# Tuning a minibinder against a phage tail assembly protein

The starting design was a helical minibinder of 76 residues, modelled against a largely helical face of a phage tail assembly protein from Bacillota.

Target sequence: MAYEQKKDTINGVDYTFQKVPPREWVKIRQRCKDKNGQALEEKLYDEILSHIVVTPKITMDDFEEVEDMEAVMEAAITFQCRRAETV

Starting design: SLFERLRRLSRRRAERVMRRVERRYRERGFDPEAPVRVLRMIAEGEGSEREVRRALREAAAFNPPFVDVLEEALEQ

Structure prediction before any mutation:
Amino acid sequence: MAYEQKKDTINGVDYTFQKVPPREWVKIRQRCKDKNGQALEEKLYDEILSHIVVTPKITMDDFEEVEDMEAVMEAAITFQCRRAETV
Amino acid sequence: SLFERLRRLSRRRAERVMRRVERRYRERGFDPEAPVRVLRMIAEGEGSEREVRRALREAAAFNPPFVDVLEEALEQ
């Protein structure tokens, strides 16, 4: 079954996002919390780039500016967590 | 973006959105604490833009169904 994708251009770079299934998203969220329930930001961003950002295939080290990386994370998280479009 | 839509709201409108989100969370038996906390930051003008954006994306990631509930509240 094909999963929902979205294309977005952020700071001149074209990204394609793909939703991970609900079970996988739960696993990602669980891996990205410390023992006190606080978000492991670096790990969460690694997981997003590995599993949700289909193209380009990049790591956090490929961003020159923190603000560009954070914009990508905002877009990917919003897409993952929004209900599917009904078109 | 959700941040840009929220940033444009008056304090009074932001507080109304916050109360709608809280009500929806309680109706479904979810804990509204993190969603309400970030929306209060926005309504009160607390924190830097970067801090608020981080809080929003964390609330969205870890507190489903935040994005959908928030978008519904903004449309009313």
């Amino acid at each position: 079954m094909a999963y929902e994708q979205k294309k977005d251009t952020i700071n001149g770079v074209d990204y394609t996002f793909q939703k991970v299934p609900p079970r996988e998203w739960v696993k990602i969220r669980q891996r990205c919390k410390d023992k006190n329930g606080q978000a492991l930001e670096e790990k969460l961003y690694d997981e997003i780039l590995s599993h949700i950002v289909v193209t380009p295939k990049i790591t956090m080290d490929d961003f020159e500016e923190v603000e560009d990386m954070e914009a990508v994370m905002e877009a990917a998280i919003t897409f993952q967590c929004r209900r599917a479009e009904t078109v | 973006s959700l941040f840009e839509r929220l940033r444009r709201l008056s304090r009074r409108r932001a507080e109304r959105v916050m109360r709608r989100v809280e009500r929806r969370y309680r109706e479904r038996g979810f804990d509204p604490e993190a969603p309400v906390r970030v929306l209060r930051m926005i309504a009160e003008g607390e924190g830097s833009e970067r801090e608020v954006r981080r809080a929003l994306r964390e609330a969205a990631a870890f507190n489903p169904p935040f994005v959908d509930v928030l978008e519904e509240a903004l449309e009313q």

The binder's fourth helix set Arg50, Arg53, Arg54 and Arg57 against an acidic patch formed by target Glu41, Glu70 and Glu74. Further along, binder Ala61 met target Ile77, and Phe62 nestled among target Arg29, Lys33, Ala39 and Leu44. The fifth helix offered Asp68 and Glu71 to a basic loop carrying target Arg82 and Arg83.

All structures and outcomes here were computed, and none was confirmed by experiment. Each step made substitutions in the incumbent, the best binder design so far, and was judged against it.

## The fourth and fifth helices

Step 1 put glutamine in place of Glu58 and serine in place of Asp68. Glu58 had sat near the like charge of target Glu41, while Asp68 had touched target Arg82 and held Arg83 by a salt bridge and a hydrogen bond to its backbone. After these substitutions, predicted affinity was lower. Gln58 grazed the target, and Ser68 rested against target Arg83 without either polar bond. Losing those bonds may have outweighed any relief from repulsion, though the two changes were not separated.

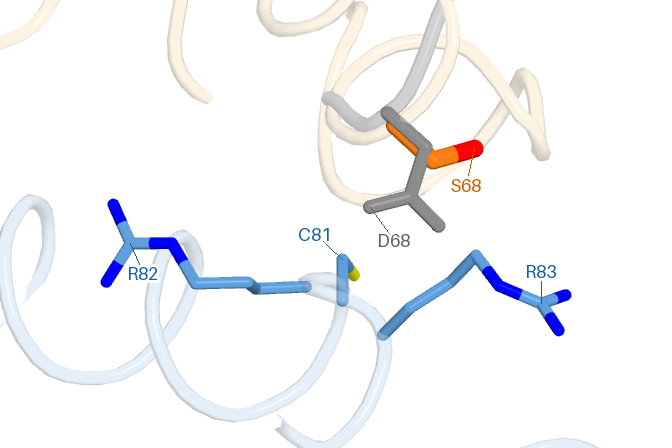
Serine (orange) in place of binder Asp68 (gray), with target Cys81, Arg82 and Arg83 in blue. Only one of the repeated predictions is pictured each time, with dashes for its possible hydrogen bonds; some don't hold up in repeat predictions, and the text doesn't count them.

Step 2 placed phenylalanine in place of Asn63, a loop residue with no lasting target contact. The substitution weakened predicted binding. The ring found no partner, and binder Asp68 lost touch with target Arg82. Asparagine often supports turns between helices, so the loop's shape may have suffered.

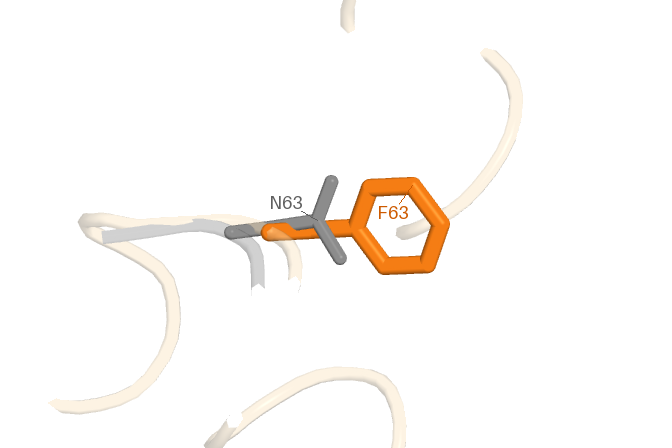
Phenylalanine in place of binder Asn63, with no target residue near enough to show.

Step 3 combined methionine in place of Leu2, alanine in place of Phe62 and leucine in place of Val67. Leu2 had brushed target Thr78, Phe62 had filled the site around target Leu44, and Val67 had met target Thr78, Cys81 and Arg82. Modelled binding deteriorated sharply, and the binder could no longer be placed reliably. Removing the large ring was a plausible cause, but either other substitution could have contributed.

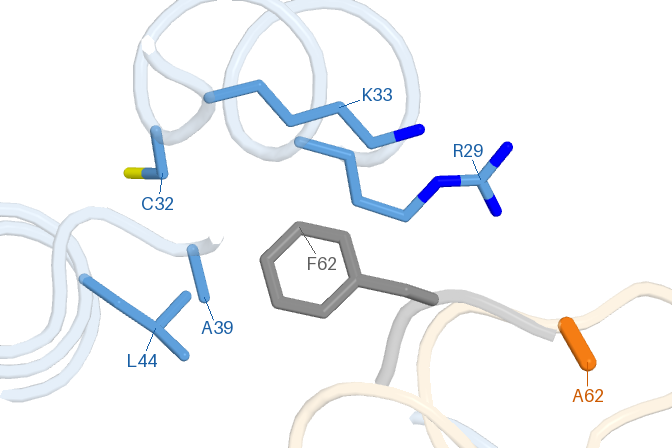
Alanine in place of binder Phe62, overlaid on the earlier pose with target Arg29, Cys32, Lys33, Ala39 and Leu44.

Step 4 tried leucine in place of Arg57, which had formed salt bridges with target Glu41 and Glu70 and a hydrogen bond to Tyr45. Relative to the incumbent, the variant was predicted to bind worse. Leu57 lay against target Met73, Glu74 and Ile77, but that packing apparently did not repay the lost polar network.

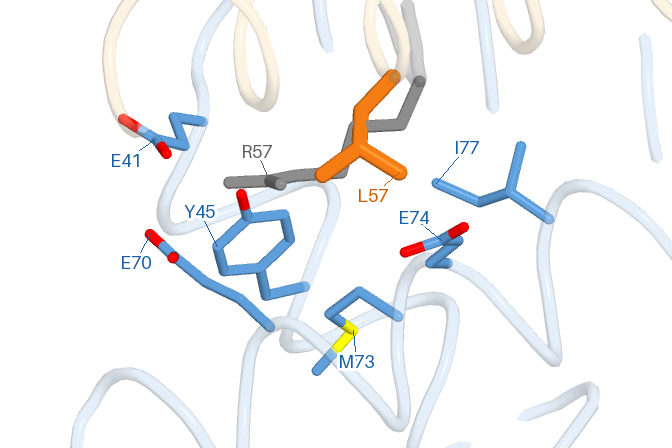
Leucine in place of binder Arg57, among target Glu41, Tyr45, Glu70, Met73, Glu74 and Ile77.

Step 5 introduced glycine in place of Ala60, which had skimmed target Ile77 and Cys81, and leucine in place of Glu71, the salt-bridge partner of target Arg82. With both, the binder was expected to bind far less tightly, and no dependable arrangement emerged. Glycine can loosen a helix and leucine cannot pair with a charge, so either might have been responsible. The starting design remained the incumbent.

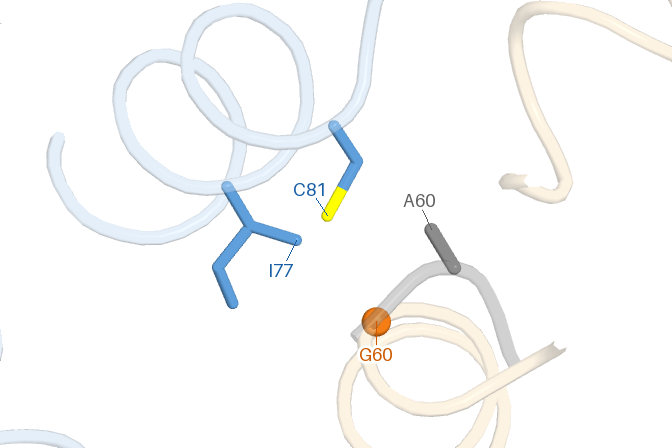
Glycine in place of binder Ala60, overlaid on the earlier pose with target Ile77 and Cys81.

## The binder's framework and the target's central helix

Step 6 put arginine in place of Phe30, a loop residue without a persistent target contact. After the substitution, predicted affinity was higher, and Arg30 was carried forward. It did not engage the target either, although binder Arg57 gained contact with target Met73. The contacts did not clearly explain the gain.

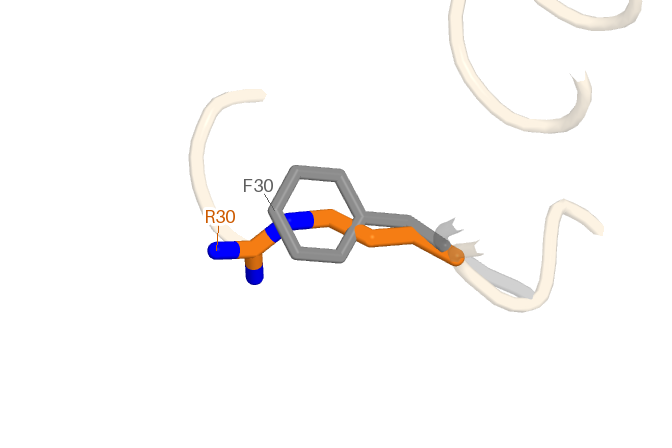
Arginine in place of binder Phe30, with no target residue close enough to draw.

Step 7 brought leucine in place of Tyr25, isoleucine in place of Arg57 and glycine in place of Pro65. Only Arg57 had steadily engaged the target, notably through its bonds to Glu41, Tyr45 and Glu70. The combination improved predicted binding, and all three substitutions were kept.

Ile57 nestled against target Glu70, Met73 and Glu74, while the backbone of binder Phe3 gained a hydrogen bond to that same Glu74. Binder Glu58 no longer crowded target Glu41, though binder Glu49 now neared the like charge of target Glu67. Since leucine at position 57 had fared worse, either isoleucine's shape suited the site better or the accompanying changes helped reseat the binder.

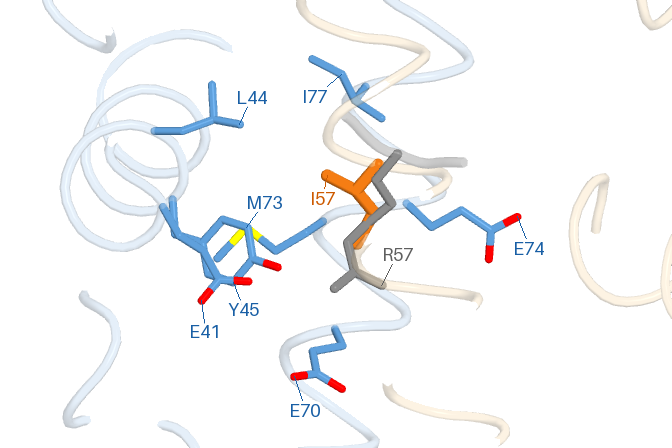
Isoleucine in place of binder Arg57, with target residues including Glu41, Glu70, Met73 and Glu74.

Step 8 tested tryptophan in place of Phe3, whose backbone bonded to target Glu74. Computed binding deteriorated. Trp3 preserved that bond, but binder Arg53 traded its salt bridge with target Glu74 for a hydrogen bond to the backbone of target Glu67. The larger ring may have disturbed its neighbours in this setting.

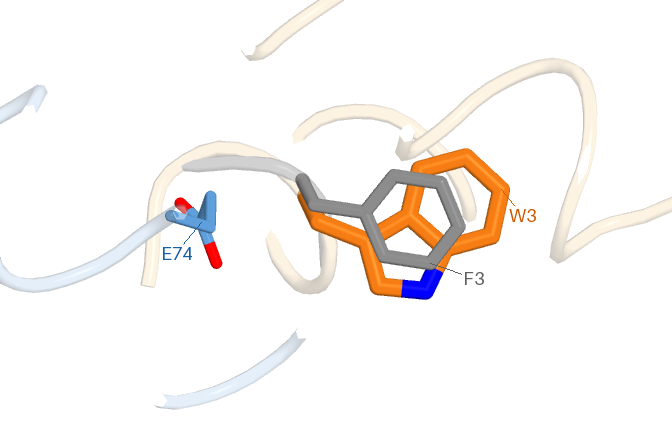
Tryptophan in place of binder Phe3, beside target Glu74.

Step 9 set aspartate in place of Ala60, which had lightly touched target Ile77 and Cys81. Relative to the incumbent, the variant was predicted to bind far worse, and its position on the target became uncertain. A carboxylate is costly to strip of water, and this nonpolar spot probably offered nothing in return.

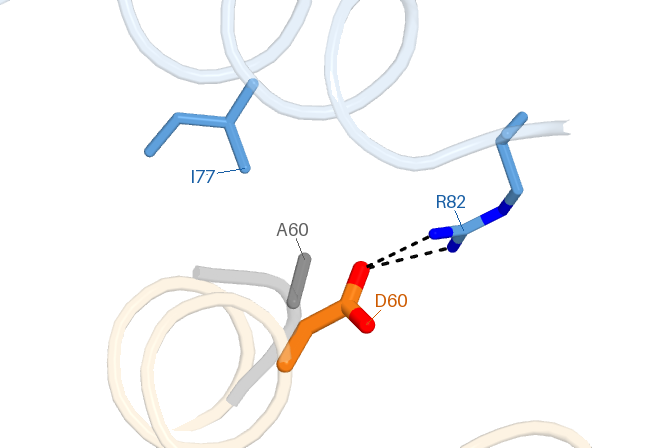
Aspartate in place of binder Ala60, with target Ile77 and Arg82.

Step 10 paired methionine in place of Leu9, which had no regular target partner, with leucine in place of Ala60, beside target Ile77 and Cys81. With these, the binder was expected to bind about as tightly, so the incumbent stayed. Leu60 only grazed target Glu74, Ile77, Thr78 and Cys81, while binder Leu56 and Ala61 lost some packing. Position 60 seemed to accept nonpolar bulk much more readily than negative charge.

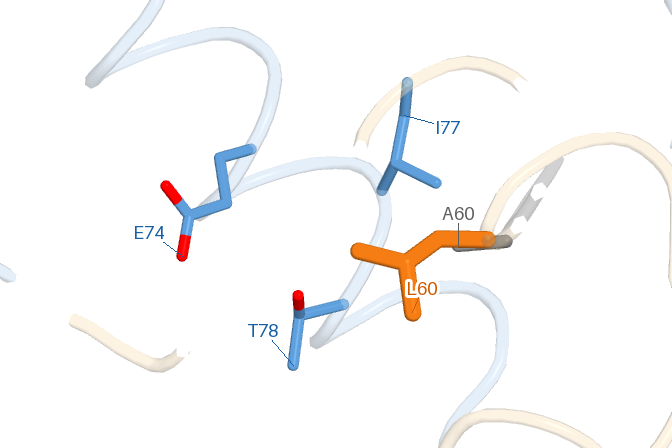
Leucine in place of binder Ala60, near target Glu74, Ile77 and Thr78.

Step 11 used valine in place of Ile57, which had rested on target Glu70, Met73 and Glu74. After the substitution, predicted affinity was about the same, and isoleucine was retained. Val57 met target Met73, Glu74 and Ile77. Both side chains branch close to the backbone, unlike leucine, which may be why they served similarly.

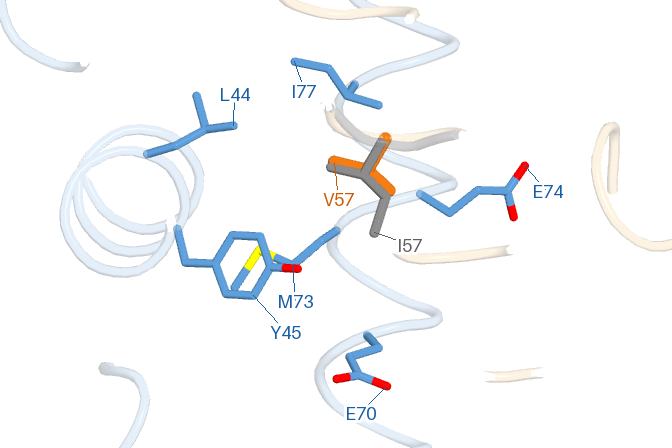
Valine in place of binder Ile57, with target residues including Glu70, Met73, Glu74 and Ile77.

## Around the acidic patch

Step 12 put leucine in place of Arg50 and isoleucine in place of Arg53, the salt-bridge partners of target Glu70 and Glu74 respectively. The pair had essentially no effect on predicted binding and was not adopted. Both new residues touched target Glu70, Leu50 also met target Val66, and binder Ala60 settled onto target Ile77. Packing may have made up for the lost bridges, which often contribute little when exposed to water.

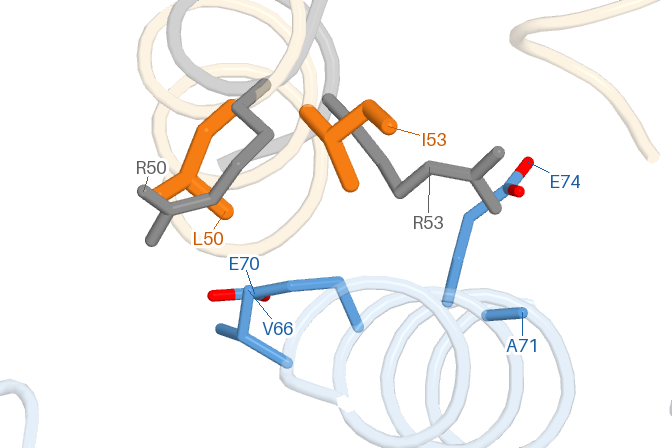
Leucine in place of binder Arg50 and isoleucine in place of Arg53, with target Val66, Glu70, Ala71 and Glu74.

Step 13 combined arginine in place of Leu56 with tryptophan in place of both Ala61 and Asp68. Leu56 had touched target Glu74, Ala61 target Leu44 and Ile77, and Asp68 the target's basic loop. Modelled binding deteriorated greatly.

Arg56 formed a salt bridge with target Glu74, and Trp61 reached target Trp25, Ile28, Arg29 and Cys32. However, Trp68 lacked the hydrogen bond to the target Arg83 backbone, and binder Phe3 lost its bond to target Glu74. The added bulk may have shifted the binder, making new contacts at the expense of established ones, but no single substitution could be blamed.

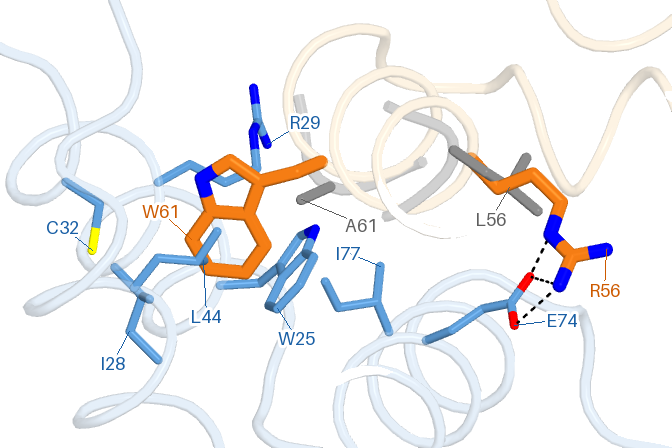
Tryptophan in place of binder Ala61 and arginine in place of Leu56, with target residues including Trp25, Arg29, Leu44 and Glu74.

Step 14 tried glycine in place of Arg54, which had paired with target Glu41 and lain against Glu70. Relative to the incumbent, the variant was predicted to bind worse. Gly54 scarcely reached target Glu41 and Tyr45, and binder Leu56, Phe62 and Val67 all lost some packing. Both the missing charge and a more flexible helix could have contributed.

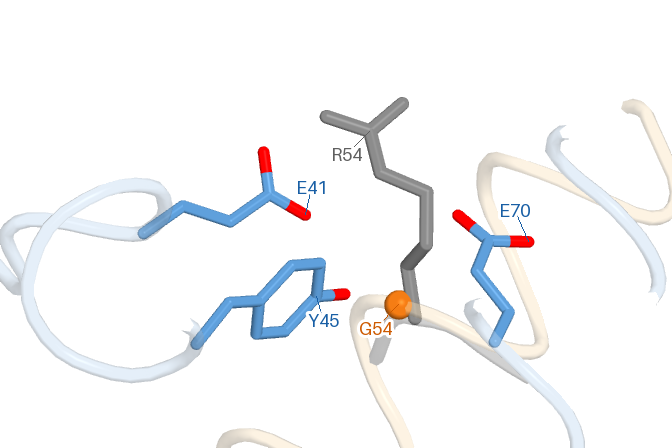
Glycine in place of binder Arg54, near target Glu41, Tyr45 and Glu70.

Step 15 introduced glutamate in place of both Ser1, which had brushed target Glu74, and Leu56, which had leaned on it. With these substitutions, the binder was expected to bind less tightly. Glu1 found no stable partner, Glu56 brought its negative charge up to target Glu74, and the hydrogen bond from binder Phe3 disappeared. Repulsion was a likely cause, though it was not isolated.

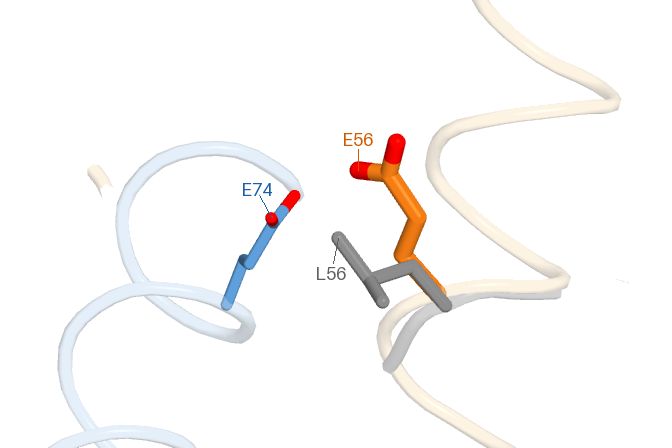
Glutamate in place of binder Leu56, beside target Glu74.

## The rim and the middle of the interface

Step 16 placed glutamine in place of Asp68, which had contacted target Arg82 and Arg83 and bonded to the latter's backbone. After the substitution, predicted affinity was about the same, and aspartate stayed. Gln68 touched both arginines without the hydrogen bond. That bond therefore seemed dispensable here, and contact with both arginines, which serine and tryptophan had lacked, may have mattered more.

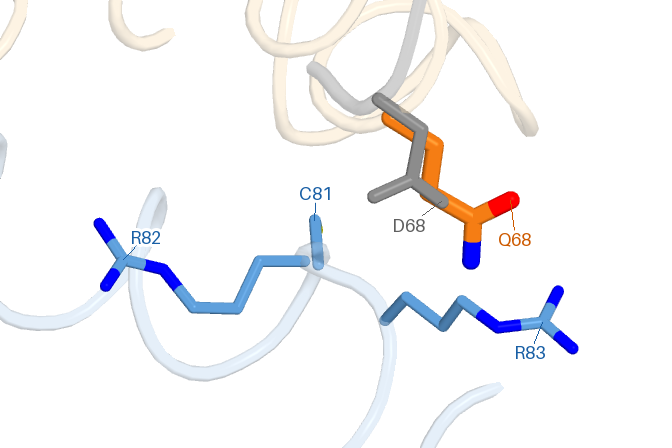
Glutamine in place of binder Asp68, with target Cys81, Arg82 and Arg83.

Step 17 brought proline in place of Leu2 and isoleucine in place of Glu58, which had rested on target Thr78 and Ala39 respectively. The pair weakened predicted binding. Both contacts survived and Ile58 also reached target Glu41, but binder Phe3 lost its hydrogen bond and Phe62 parted from target Leu44. Proline may have reshaped the start of the first helix, though isoleucine could have shared the blame.

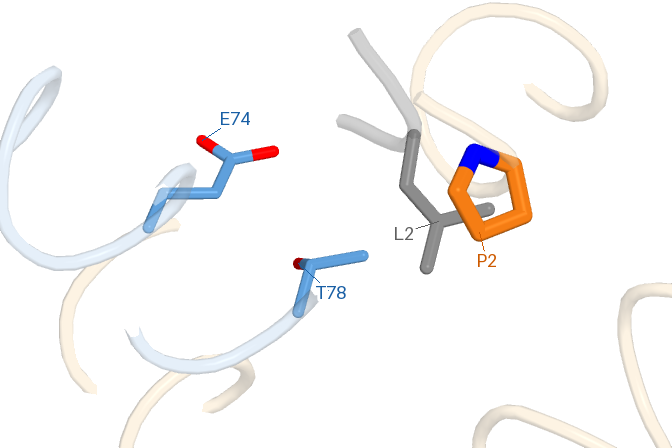
Proline in place of binder Leu2, near target Glu74 and Thr78.

Step 18 combined tryptophan in place of Phe3, valine in place of Ile57 and phenylalanine in place of Ala60. Phe3 had bonded to target Glu74, Ile57 had sat around target Met73, and Ala60 had skimmed target Ile77 and Cys81. Computed binding remained comparable, leaving the incumbent unchanged. Trp3 kept the backbone bond, Val57 reached target Ile77, and Phe60 lay on target Ile77 and Thr78. Since Trp3 alone had been unfavorable and Val57 neutral, the ring at position 60 may have offset the tryptophan's cost.

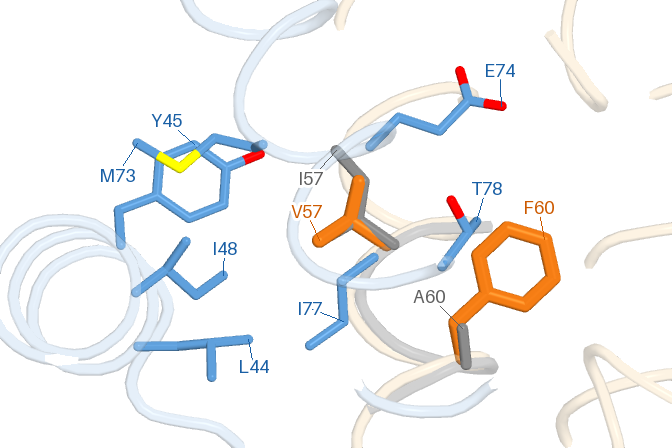
Valine in place of binder Ile57 and phenylalanine in place of Ala60, with target residues including Met73, Glu74, Ile77 and Thr78.

Step 19 put methionine in place of Arg7, which had no consistent target contact, and glutamine in place of Glu58, which had touched target Ala39. Relative to the incumbent, the variant was predicted to bind better, and both substitutions were kept. Met7 stayed clear of the target, Gln58 still met target Ala39, binder Phe3 added packing against target Glu74, and binder Glu49 no longer sat close to target Glu67. Removing a negative charge near target Glu41 may have helped. Yet Gln58 had also been part of the unfavorable pair in step 1 and was never tested alone, so its share remained uncertain.

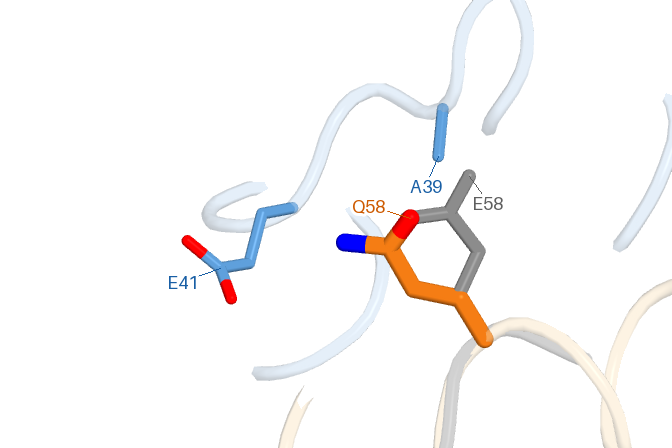
Glutamine in place of binder Glu58, with target Ala39 and Glu41.

## The whole interface

The design from step 19 was the best overall and was predicted to bind far better than the start. It carried Met7, Leu25, Arg30, Ile57, Gln58 and Gly65, of which only Ile57 and Gln58 steadily touched the target.

Final design: SLFERLMRLSRRRAERVMRRVERRLRERGRDPEAPVRVLRMIAEGEGSEREVRRALIQAAAFNPGFVDVLEEALEQ

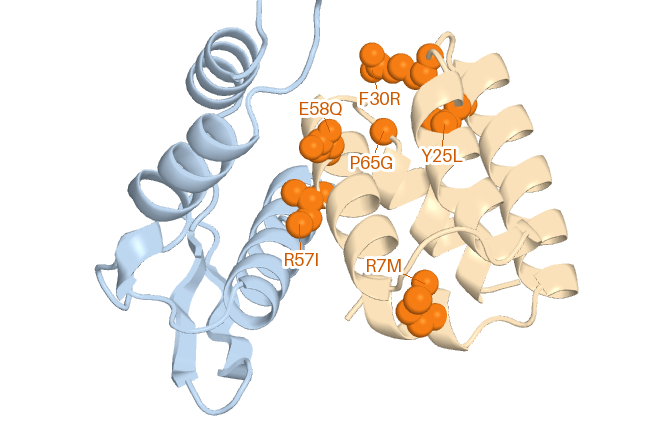
The final complex, with the target pale blue, the binder pale orange and side chains that differ from the start as orange spheres.

The predictions favored a nonpolar centre on the binder's fourth helix. Isoleucine or valine served at position 57 against target Met73, with a small Ala61 nearby and the Phe62 ring among target Arg29, Cys32, Lys33, Ala39 and Leu44, although positions 61 and 62 were changed only alongside others. Position 60 accepted alanine or, in combinations, leucine or phenylalanine.

Around that centre, the favored designs kept Arg54 paired with target Glu41, Leu56 and the Phe3 backbone against target Glu74, and, in the best case, a neutral glutamine at 58. Binder positions 50 and 53 could be arginines or aliphatic residues. On the fifth helix, Val67 and Glu71 met target Arg82, and either aspartate or glutamine served at 68.

The predictions argued most clearly against aspartate at binder position 60, and also against glycine at 54, leucine at 57, phenylalanine at 63 and tryptophan alone at 3. Less certainly, because they came in combinations, they disfavored proline at 2, glutamate at 56, glycine at 60, tryptophans at 61 and 68, and removal of the Phe62 ring.